# Sequence variants of a minibinder against Mterra_03741

The target was the putative metal-dependent hydrolase Mterra_03741.

Target sequence: MSDPRYPIGRFQAPPVITPEVREGWLQVLAQTPAHLRAAVEGLSEAQLDTPYREGGWTVRQVVHHVPDSHLNSYVRFKLALTEEAPAIKPYDEQAWARLADSRDTPVEVSLRLLEALHRRWVVLLRGLKEEDWQRSFVHPESGPTTLARALGLYAWHGSHHVAHITELRKRMGW

Starting binder sequence: GLSNLNFKVTEEDREQALHLFDVLEKKGFTEESAYFRSLYEEFLKAEPKDAAVLLSIIFQAQDFLESTRQ

A model of the two together, with the target as the first chain:
Amino acid sequence: MSDPRYPIGRFQAPPVITPEVREGWLQVLAQTPAHLRAAVEGLSEAQLDTPYREGGWTVRQVVHHVPDSHLNSYVRFKLALTEEAPAIKPYDEQAWARLADSRDTPVEVSLRLLEALHRRWVVLLRGLKEEDWQRSFVHPESGPTTLARALGLYAWHGSHHVAHITELRKRMGW
Amino acid sequence: GLSNLNFKVTEEDREQALHLFDVLEKKGFTEESAYFRSLYEEFLKAEPKDAAVLLSIIFQAQDFLESTRQ
Repeated sequence: MSDPRYPIGRFQAPPVITPEVREGWLQVLAQTPAHLRAAVEGLSEAQLDTPYREGGWTVRQVVHHVPDSHLNSYVRFKLALTEEAPAIKPYDEQAWARLADSRDTPVEVSLRLLEALHRRWVVLLRGLKEEDWQRSFVHPESGPTTLARALGLYAWHGSHHVAHITELRKRMGW
Repeated sequence: GLSNLNFKVTEEDREQALHLFDVLEKKGFTEESAYFRSLYEEFLKAEPKDAAVLLSIIFQAQDFLESTRQ
């Protein structure tokens, strides 16, 4: 039995984050927009408006959530690179997913947004010096998070939401 | 000399760990908070205190918490 909320499990960083581990995460991050696009290819409007699990977001909401989340993270990376351990403002994911642009917008809009966002994000990350990866931002709930750990978290996050969609398709025969 | 360098447990790290346990509990992750608190209690019994153990507890709790928001 798999948990539909965590189809690839929860995020857990390895004890040591080597350059090889970071490069693997960068490759995952770079591929996420294409994987999300592939995950929704061929779905009808009715299929897009199907919750990925009982009580969960629709596929459409998941697609719009990914760039909402990754835009916030991209800003946090830039703040961490230009300020000393800055506090960041969290956002209410559920409230954002209930807004009209998350519920009603064609998925193509967010698929294109994510592609553009990740192109700039990957350029930023591949330009970082070794010491930059130890810079951090501070979340009021989670506390300080290094950019190395944040990279892993968001590589997982993209894969996590892609799996919400691909696992739904398997269960439904789509 | 520096051959006997000990990593020091800071009050900030202790406060961060306790904060994370409180957040987990308030969000309803009572079993997970209890688990991390038990690791913290074992850390407190050690002599000398092992800062790496405390940091591991903090990182595990952070990773769990971050997963729940996504």

All structures and effects on binding described here were predicted by computer, and none was measured.

## Design 1

The binder mutations Asp63→Asn/Glu66→Phe were predicted to weaken binding greatly. In the starting binder's third helix, Asp63 formed a salt bridge with target Arg149, while Glu66 hydrogen-bonded to target Ser142 and lay against target Leu153. The variant could not be placed reliably on the target, so its contacts were unknown. Either the lost charge pair or the bulky new ring could have been responsible. The starting binder remained the parent sequence.

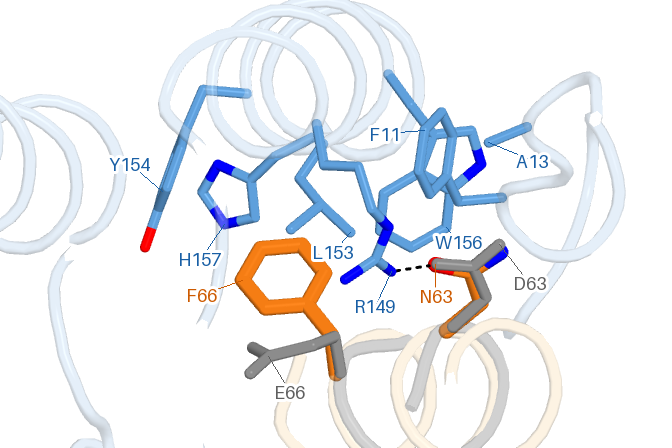
Asp63→Asn/Glu66→Phe, with old side chains in gray, new ones in orange and target residues, including Phe11, Arg149 and Leu153, in blue. Dashes in these pictures mark polar contacts in a single prediction; the text goes by what most predictions agree on, which may be fewer bonds.

## Design 2

With Phe59→Asp/Thr68→Ser, the modelled interface improved. Asp59 kept the packing and backbone hydrogen bond that Phe59 had made with target Arg149 and added a salt bridge to it. Thr68 had only grazed target Tyr6 and Arg10, whereas Ser68 hydrogen-bonded to both, reaching the tyrosine through its own backbone. Each mutation gave a target arginine a polar partner, and either may have helped. This design became the parent sequence.

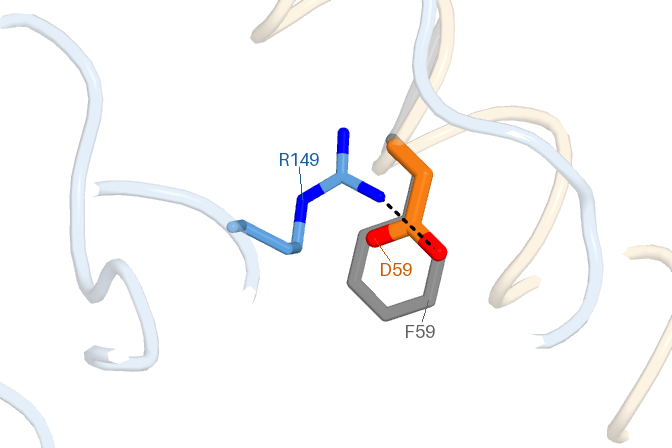
Phe59→Asp beside target Arg149.

## Design 3

The predicted effect of His19→Met/Leu20→Gln was negative. In the binder's first helix, His19 had hydrogen-bonded to the backbone of target Glu141, but methionine merely rested against that residue. Gln20 replaced leucine's packing against target Ser142 with a hydrogen bond to its backbone. That bond and new ones from binder Gln62 apparently did not repay the losses, which included the bond from binder Ser67 to the backbone of target Phe11.

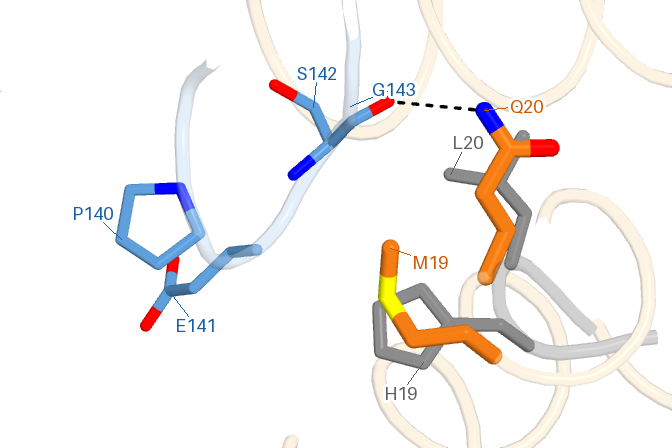
His19→Met/Leu20→Gln alongside target residues Pro140 to Gly143.

## Design 4

Leu20→His/Gln62→Met/Glu66→Val made the modelled interface deteriorate sharply, leaving no dependable binding geometry. All three original side chains had converged on target Ser142, with Gln62 hydrogen-bonding to the backbone there and at target Pro144. Methionine and valine lack the polar groups they replaced, and histidine is more polar than leucine, so the binder probably lost its hold on this loop.

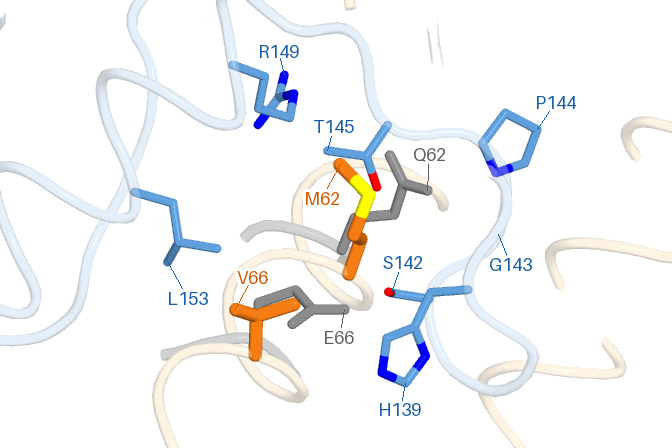
Gln62→Met/Glu66→Val near target Ser142, Pro144 and Leu153.

## Design 5

Lys27→Gln/Asp59→Asn/Asp63→Asn was predicted to weaken binding. Lys27 had formed a salt bridge with target Glu141, and both aspartates had paired with target Arg149. The neutral amides reached the same partners through hydrogen bonds. Binder Glu66 gained a salt bridge with target Arg149 but lost its hydrogen bond to target Ser142. Reduced charge complementarity was a plausible cause, although the three contributions could not be separated.

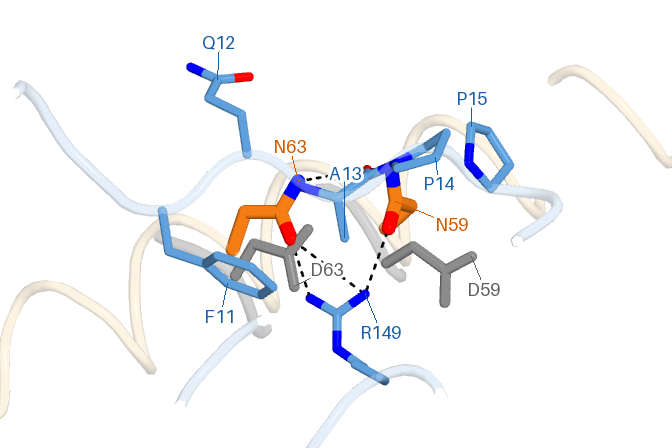
Asp59→Asn/Asp63→Asn with target Ala13, Pro15 and Arg149.

## Design 6

Leu20→Arg/Val23→Tyr had a strongly negative predicted effect. Leu20 and Val23 had supplied compact aliphatic surfaces for target Ser142 and Glu141, respectively. No trustworthy complex emerged for the variant, perhaps because the larger, more polar side chains could not fit between the binder's first helix and the target loop.

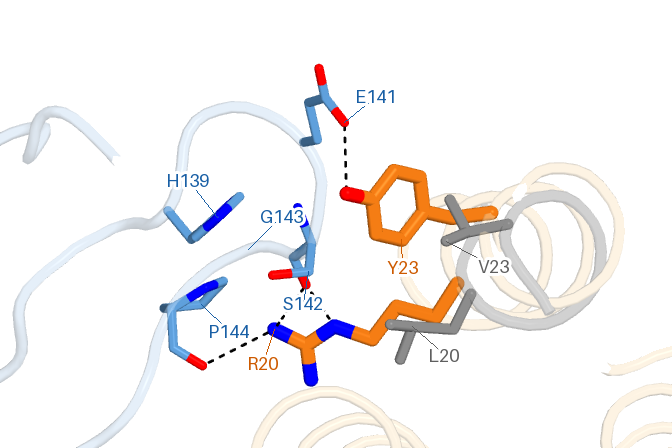
Leu20→Arg/Val23→Tyr beside target Glu141, Ser142 and their neighbours.

## Design 7

The modelled interface deteriorated with Gln60→Thr/Gln62→Asn. Binder position 60 made only marginal contact with target Gln12 in either form. Gln62 had bridged the backbones of target Ser142 and Pro144, but asparagine, shorter by one methylene group, bonded only to the latter. Binder Glu66 also lost its packing against target Ser142. The contacts suggested that reach mattered at position 62, even when the amide was preserved.

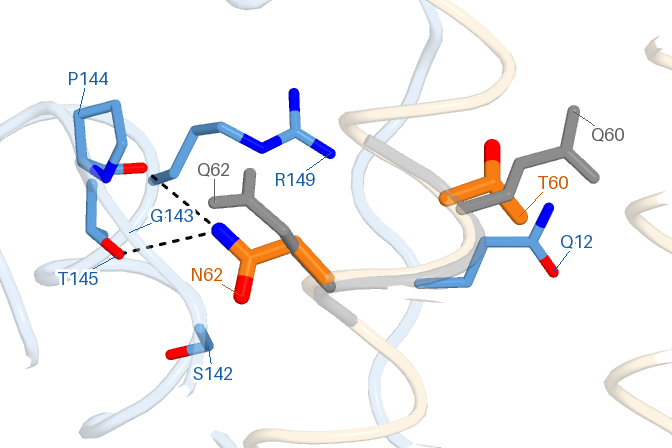
Gln60→Thr/Gln62→Asn with target Gln12, Ser142 and Pro144.

## Design 8

Phe7→Gly/Gln16→Leu/Asp59→Asn was predicted to strengthen binding. Leu16 exchanged glutamine's hydrogen bond to the backbone of target Ser142 for packing against target Pro144, whose nonpolar ring suits an aliphatic partner. Asn59 stayed against target Arg149 without the salt bridge, and binder position 7 had no persistent target contact before or after. The new packing was the likeliest benefit, though it was not tested alone. All three mutations entered the parent sequence.

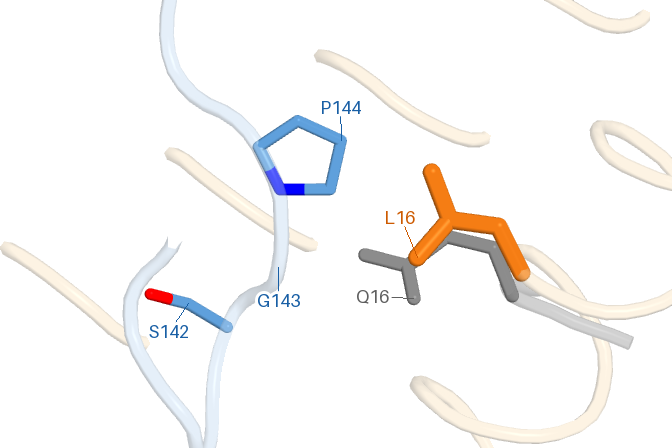
Gln16→Leu next to target Ser142, Gly143 and Pro144.

## Design 9

For Leu20→Val/Gln62→Asn/Arg69→Leu, the predicted effect was large and negative. Val20 scarcely reached target Ser142, and Asn62 kept the bond to that residue's backbone but lost the one to target Pro144. Leu69 gave up arginine's hydrogen bond to target His139 and salt bridge with target Glu141. Shortening three side chains around the same target segment probably loosened the fit.

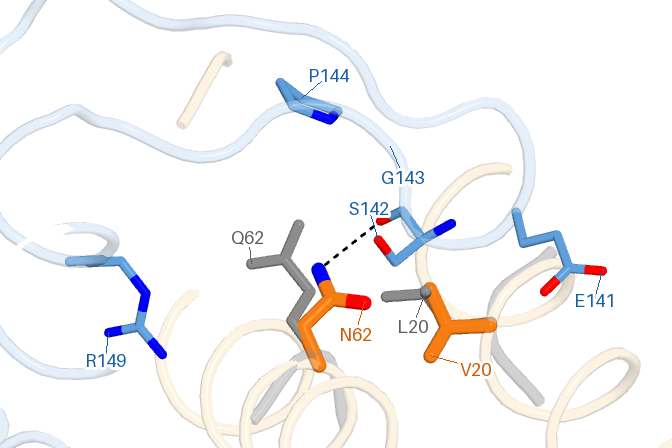
Leu20→Val/Gln62→Asn near target Glu141, Ser142 and Pro144.

## Design 10

Leu20→Arg/Val23→Glu/Asn59→Glu was predicted to weaken binding severely, and the binder's position became uncertain. Two nonpolar contacts with target Ser142 and Glu141 were replaced by charged side chains, and the latter residue may have repelled binder Glu23. Glu59 might have paired with target Arg149, against which Asn59 had rested, but any such gain was evidently insufficient.

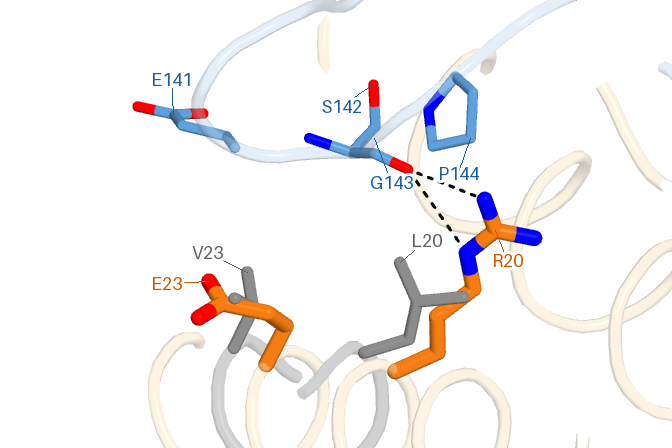
Leu20→Arg/Val23→Glu alongside target residues Glu141 to Pro144.

## Design 11

Asn59→Phe/Arg69→Lys had a positive predicted effect. Phe59 made the same kinds of contact with target Arg149 as asparagine had, but the binder's tail changed partners. Arg69 had engaged target His139 and Glu141, whereas Lys69 bonded through its backbone to target Arg5 and Tyr6. Binder Gln70 gained a hydrogen bond to target Arg53 and packing against target Trp57, and binder Ser67 regained its bond to the backbone of target Phe11. The benefit may therefore have come from repositioning the tail. This design became the parent sequence.

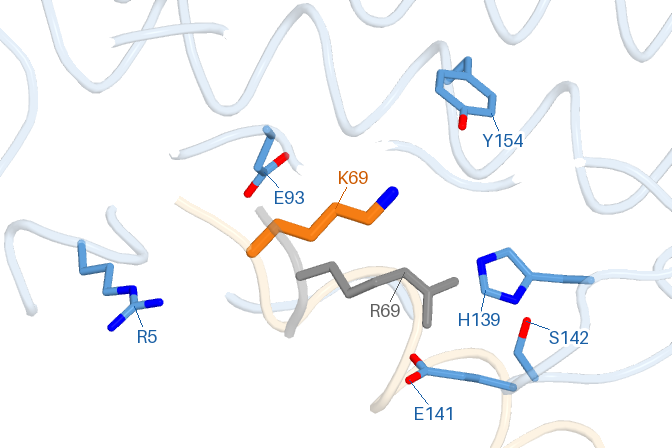
Arg69→Lys with target Arg5, His139 and Glu141.

## Design 12

With Leu20→Phe/Lys69→Arg, the modelled interface deteriorated markedly. Phe20 retained leucine's contact with target Ser142 and extended to target Gly143. Arg69 returned to target His139 and Glu141, while binder Gln70 lost its contacts with target Arg53, Trp57 and Glu93. This supported the idea that arginine drew the tail into a less favorable arrangement despite its salt bridge, although the larger ring at position 20 may also have cost something.

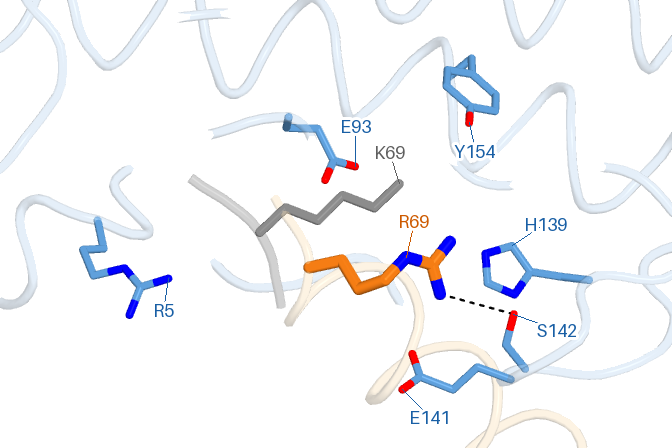
Lys69→Arg with target Glu93, His139 and Glu141.

## Design 13

Ser3→Tyr/Phe64→Lys was predicted to weaken binding substantially. Tyr3 reached target Thr146, where serine had made no lasting contact. Phe64 had lain against target Arg10, and lysine kept that contact but put a positive charge beside the arginine's own. Binder Lys69 also lost its backbone bonds to target Arg5 and Tyr6. Repulsion plausibly contributed, outweighing any gain from the tyrosine.

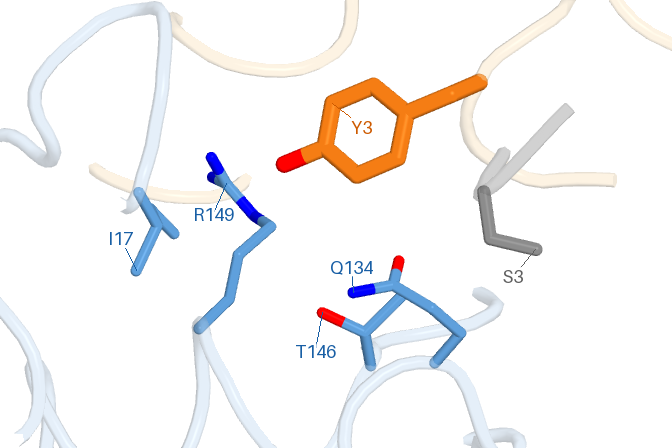
Ser3→Tyr near target Ile17, Gln134, Thr146 and Arg149.

## Design 14

The predicted effect of Glu66→Tyr/Ser67→Met/Ser68→Glu was negative. Tyr66 left target Ser142 and packed along target Leu153, Tyr154, Trp156 and His157. Met67 lost serine's bond to the backbone of target Phe11, while Glu68 formed salt bridges with target Arg5 and Arg10. These gains came with losses further up the helix, including the bond from binder Asp63 to target Ala13. The larger side chains may have shifted the helix away from its existing anchors.

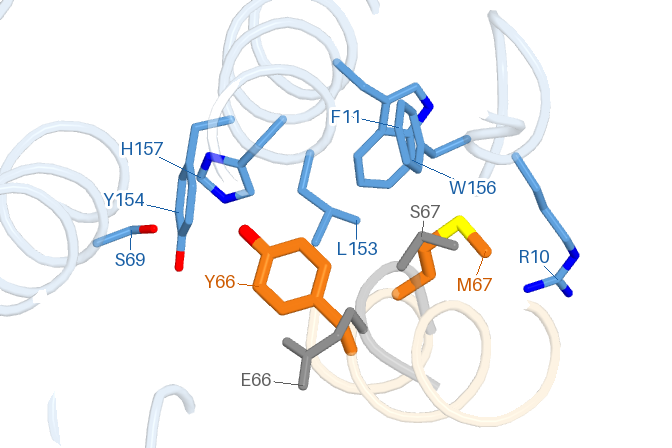
Glu66→Tyr/Ser67→Met among target Phe11, Leu153, Tyr154 and Trp156.

## Design 15

Leu20→Gly/Phe64→Arg caused a steep deterioration of the modelled interface, with no reliable placement of the binder. Glycine removed the side chain that had supported target Ser142, and it also tends to destabilize helices. Arg64 introduced a like charge where phenylalanine had met target Arg10. Either change could have accounted for the result.

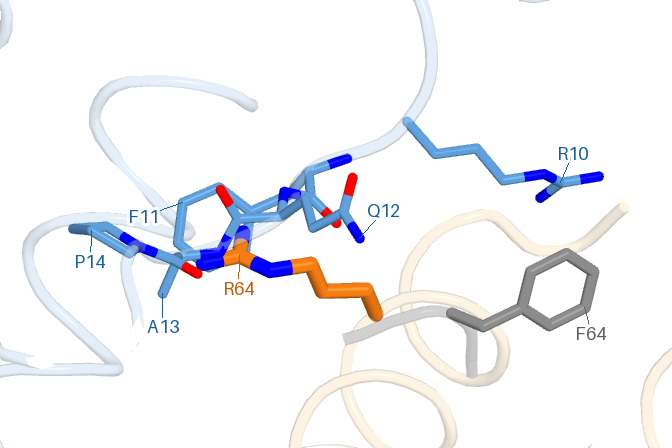
Phe64→Arg, with the variant superimposed on the parent's pose, beside target residues Arg10 to Pro14.

## Design 16

Phe59→Glu/Ser67→Trp was predicted to weaken binding greatly, and the complex was too uncertain for contacts to be assigned. Ser67 had nestled among target Arg10, Phe11 and Trp156, where an indole ring probably lacked room. Glu59 seemed electrostatically suited to phenylalanine's former partner, target Arg149, but a penalty from it could not be excluded.

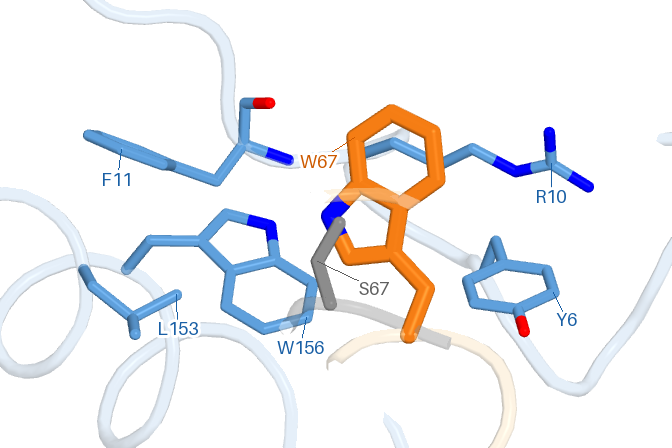
Ser67→Trp among target Arg10, Phe11 and Trp156.

## Design 17

Glu66→Leu/Ser68→Thr left predicted binding essentially unchanged. Leu66 lost glutamate's hydrogen bond to target Ser142 but preserved the packing against that residue and target Leu153. Thr68, like serine, hydrogen-bonded to target Arg10. Unless opposing effects cancelled, position 66 depended more on fit than on charge, and either hydroxyl side chain served at position 68 in this background. The parent sequence was retained.

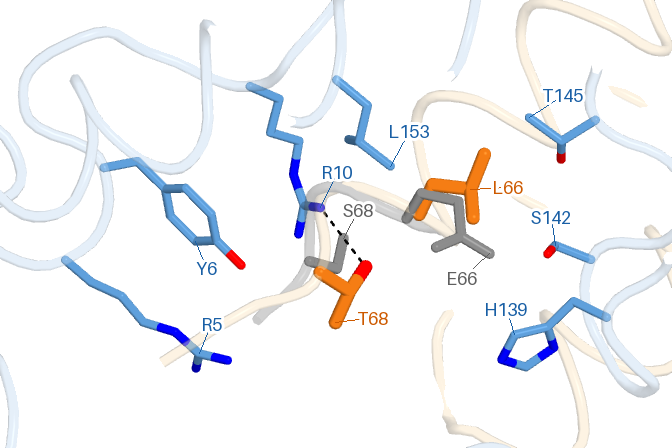
Glu66→Leu/Ser68→Thr with target Arg10, Ser142 and Leu153.

## Design 18

Gln62→Ser/Phe64→Tyr had a strongly negative predicted effect. The short Ser62 bonded to the backbone of target Ser142 but no longer reached target Pro144. Tyr64 kept the ring against target Arg10 and added a hydrogen bond, yet binder Phe59, Asp63 and Ser67 each lost a contact. As with asparagine at position 62, incomplete bridging of the target backbone was a plausible cause, although tyrosine may have contributed.

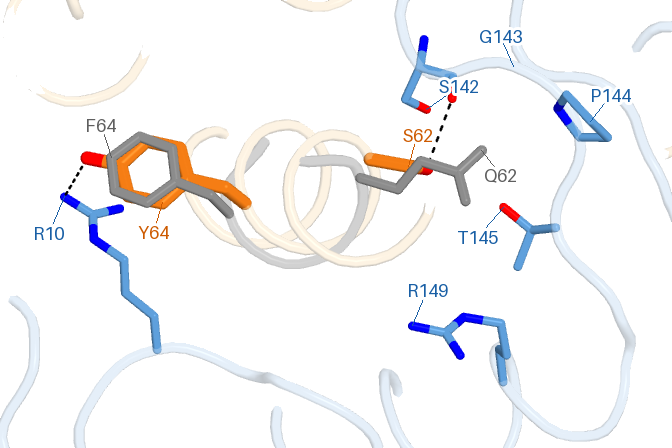
Gln62→Ser/Phe64→Tyr with target Arg10, Ser142 and Pro144.

## The resulting binder and its interface

Design 11 was the best overall and was predicted to bind far better than the starting binder. Its net mutations were Phe7→Gly/Gln16→Leu/Thr68→Ser/Arg69→Lys.

Final binder sequence: GLSNLNGKVTEEDRELALHLFDVLEKKGFTEESAYFRSLYEEFLKAEPKDAAVLLSIIFQAQDFLESSKQ

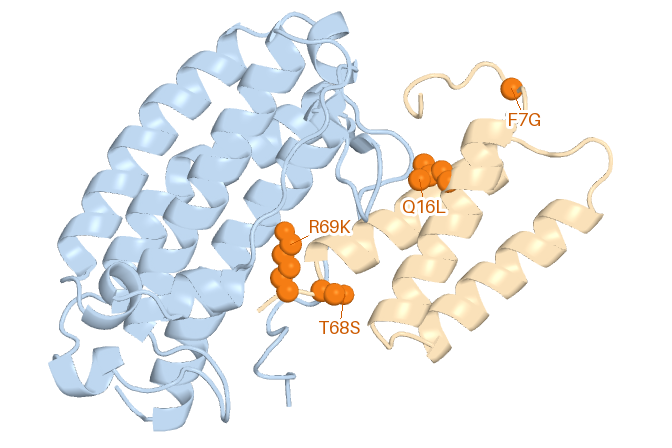
The final complex, with the target in pale blue, the binder in pale orange and side chains that differ from the start as orange spheres.

Because mutations were always combined, individual preferences remained inferences. Along target Glu141 to Pro144, the predictions favored aliphatic packing from binder Leu16, Leu20 and Val23, flanked by polar contacts from His19 and Lys27. They also favored binder Gln62, which was long enough to bridge two backbone sites. Every design that replaced Leu20 or Gln62 fared worse.

Around target Arg149 and Arg10, the predictions favored an acid at binder position 63, phenylalanine at 64 and small hydroxyl side chains at 67 and 68. Lysine was preferred at 69, apparently because it let binder Gln70 reach target Arg53 and Trp57. Binder position 59 accommodated phenylalanine, aspartate or asparagine, and position 66 glutamate or leucine. The predictions argued against neutralizing Asp63, placing a positive charge at 64, or introducing aromatic rings at 20, 23, 66 or 67.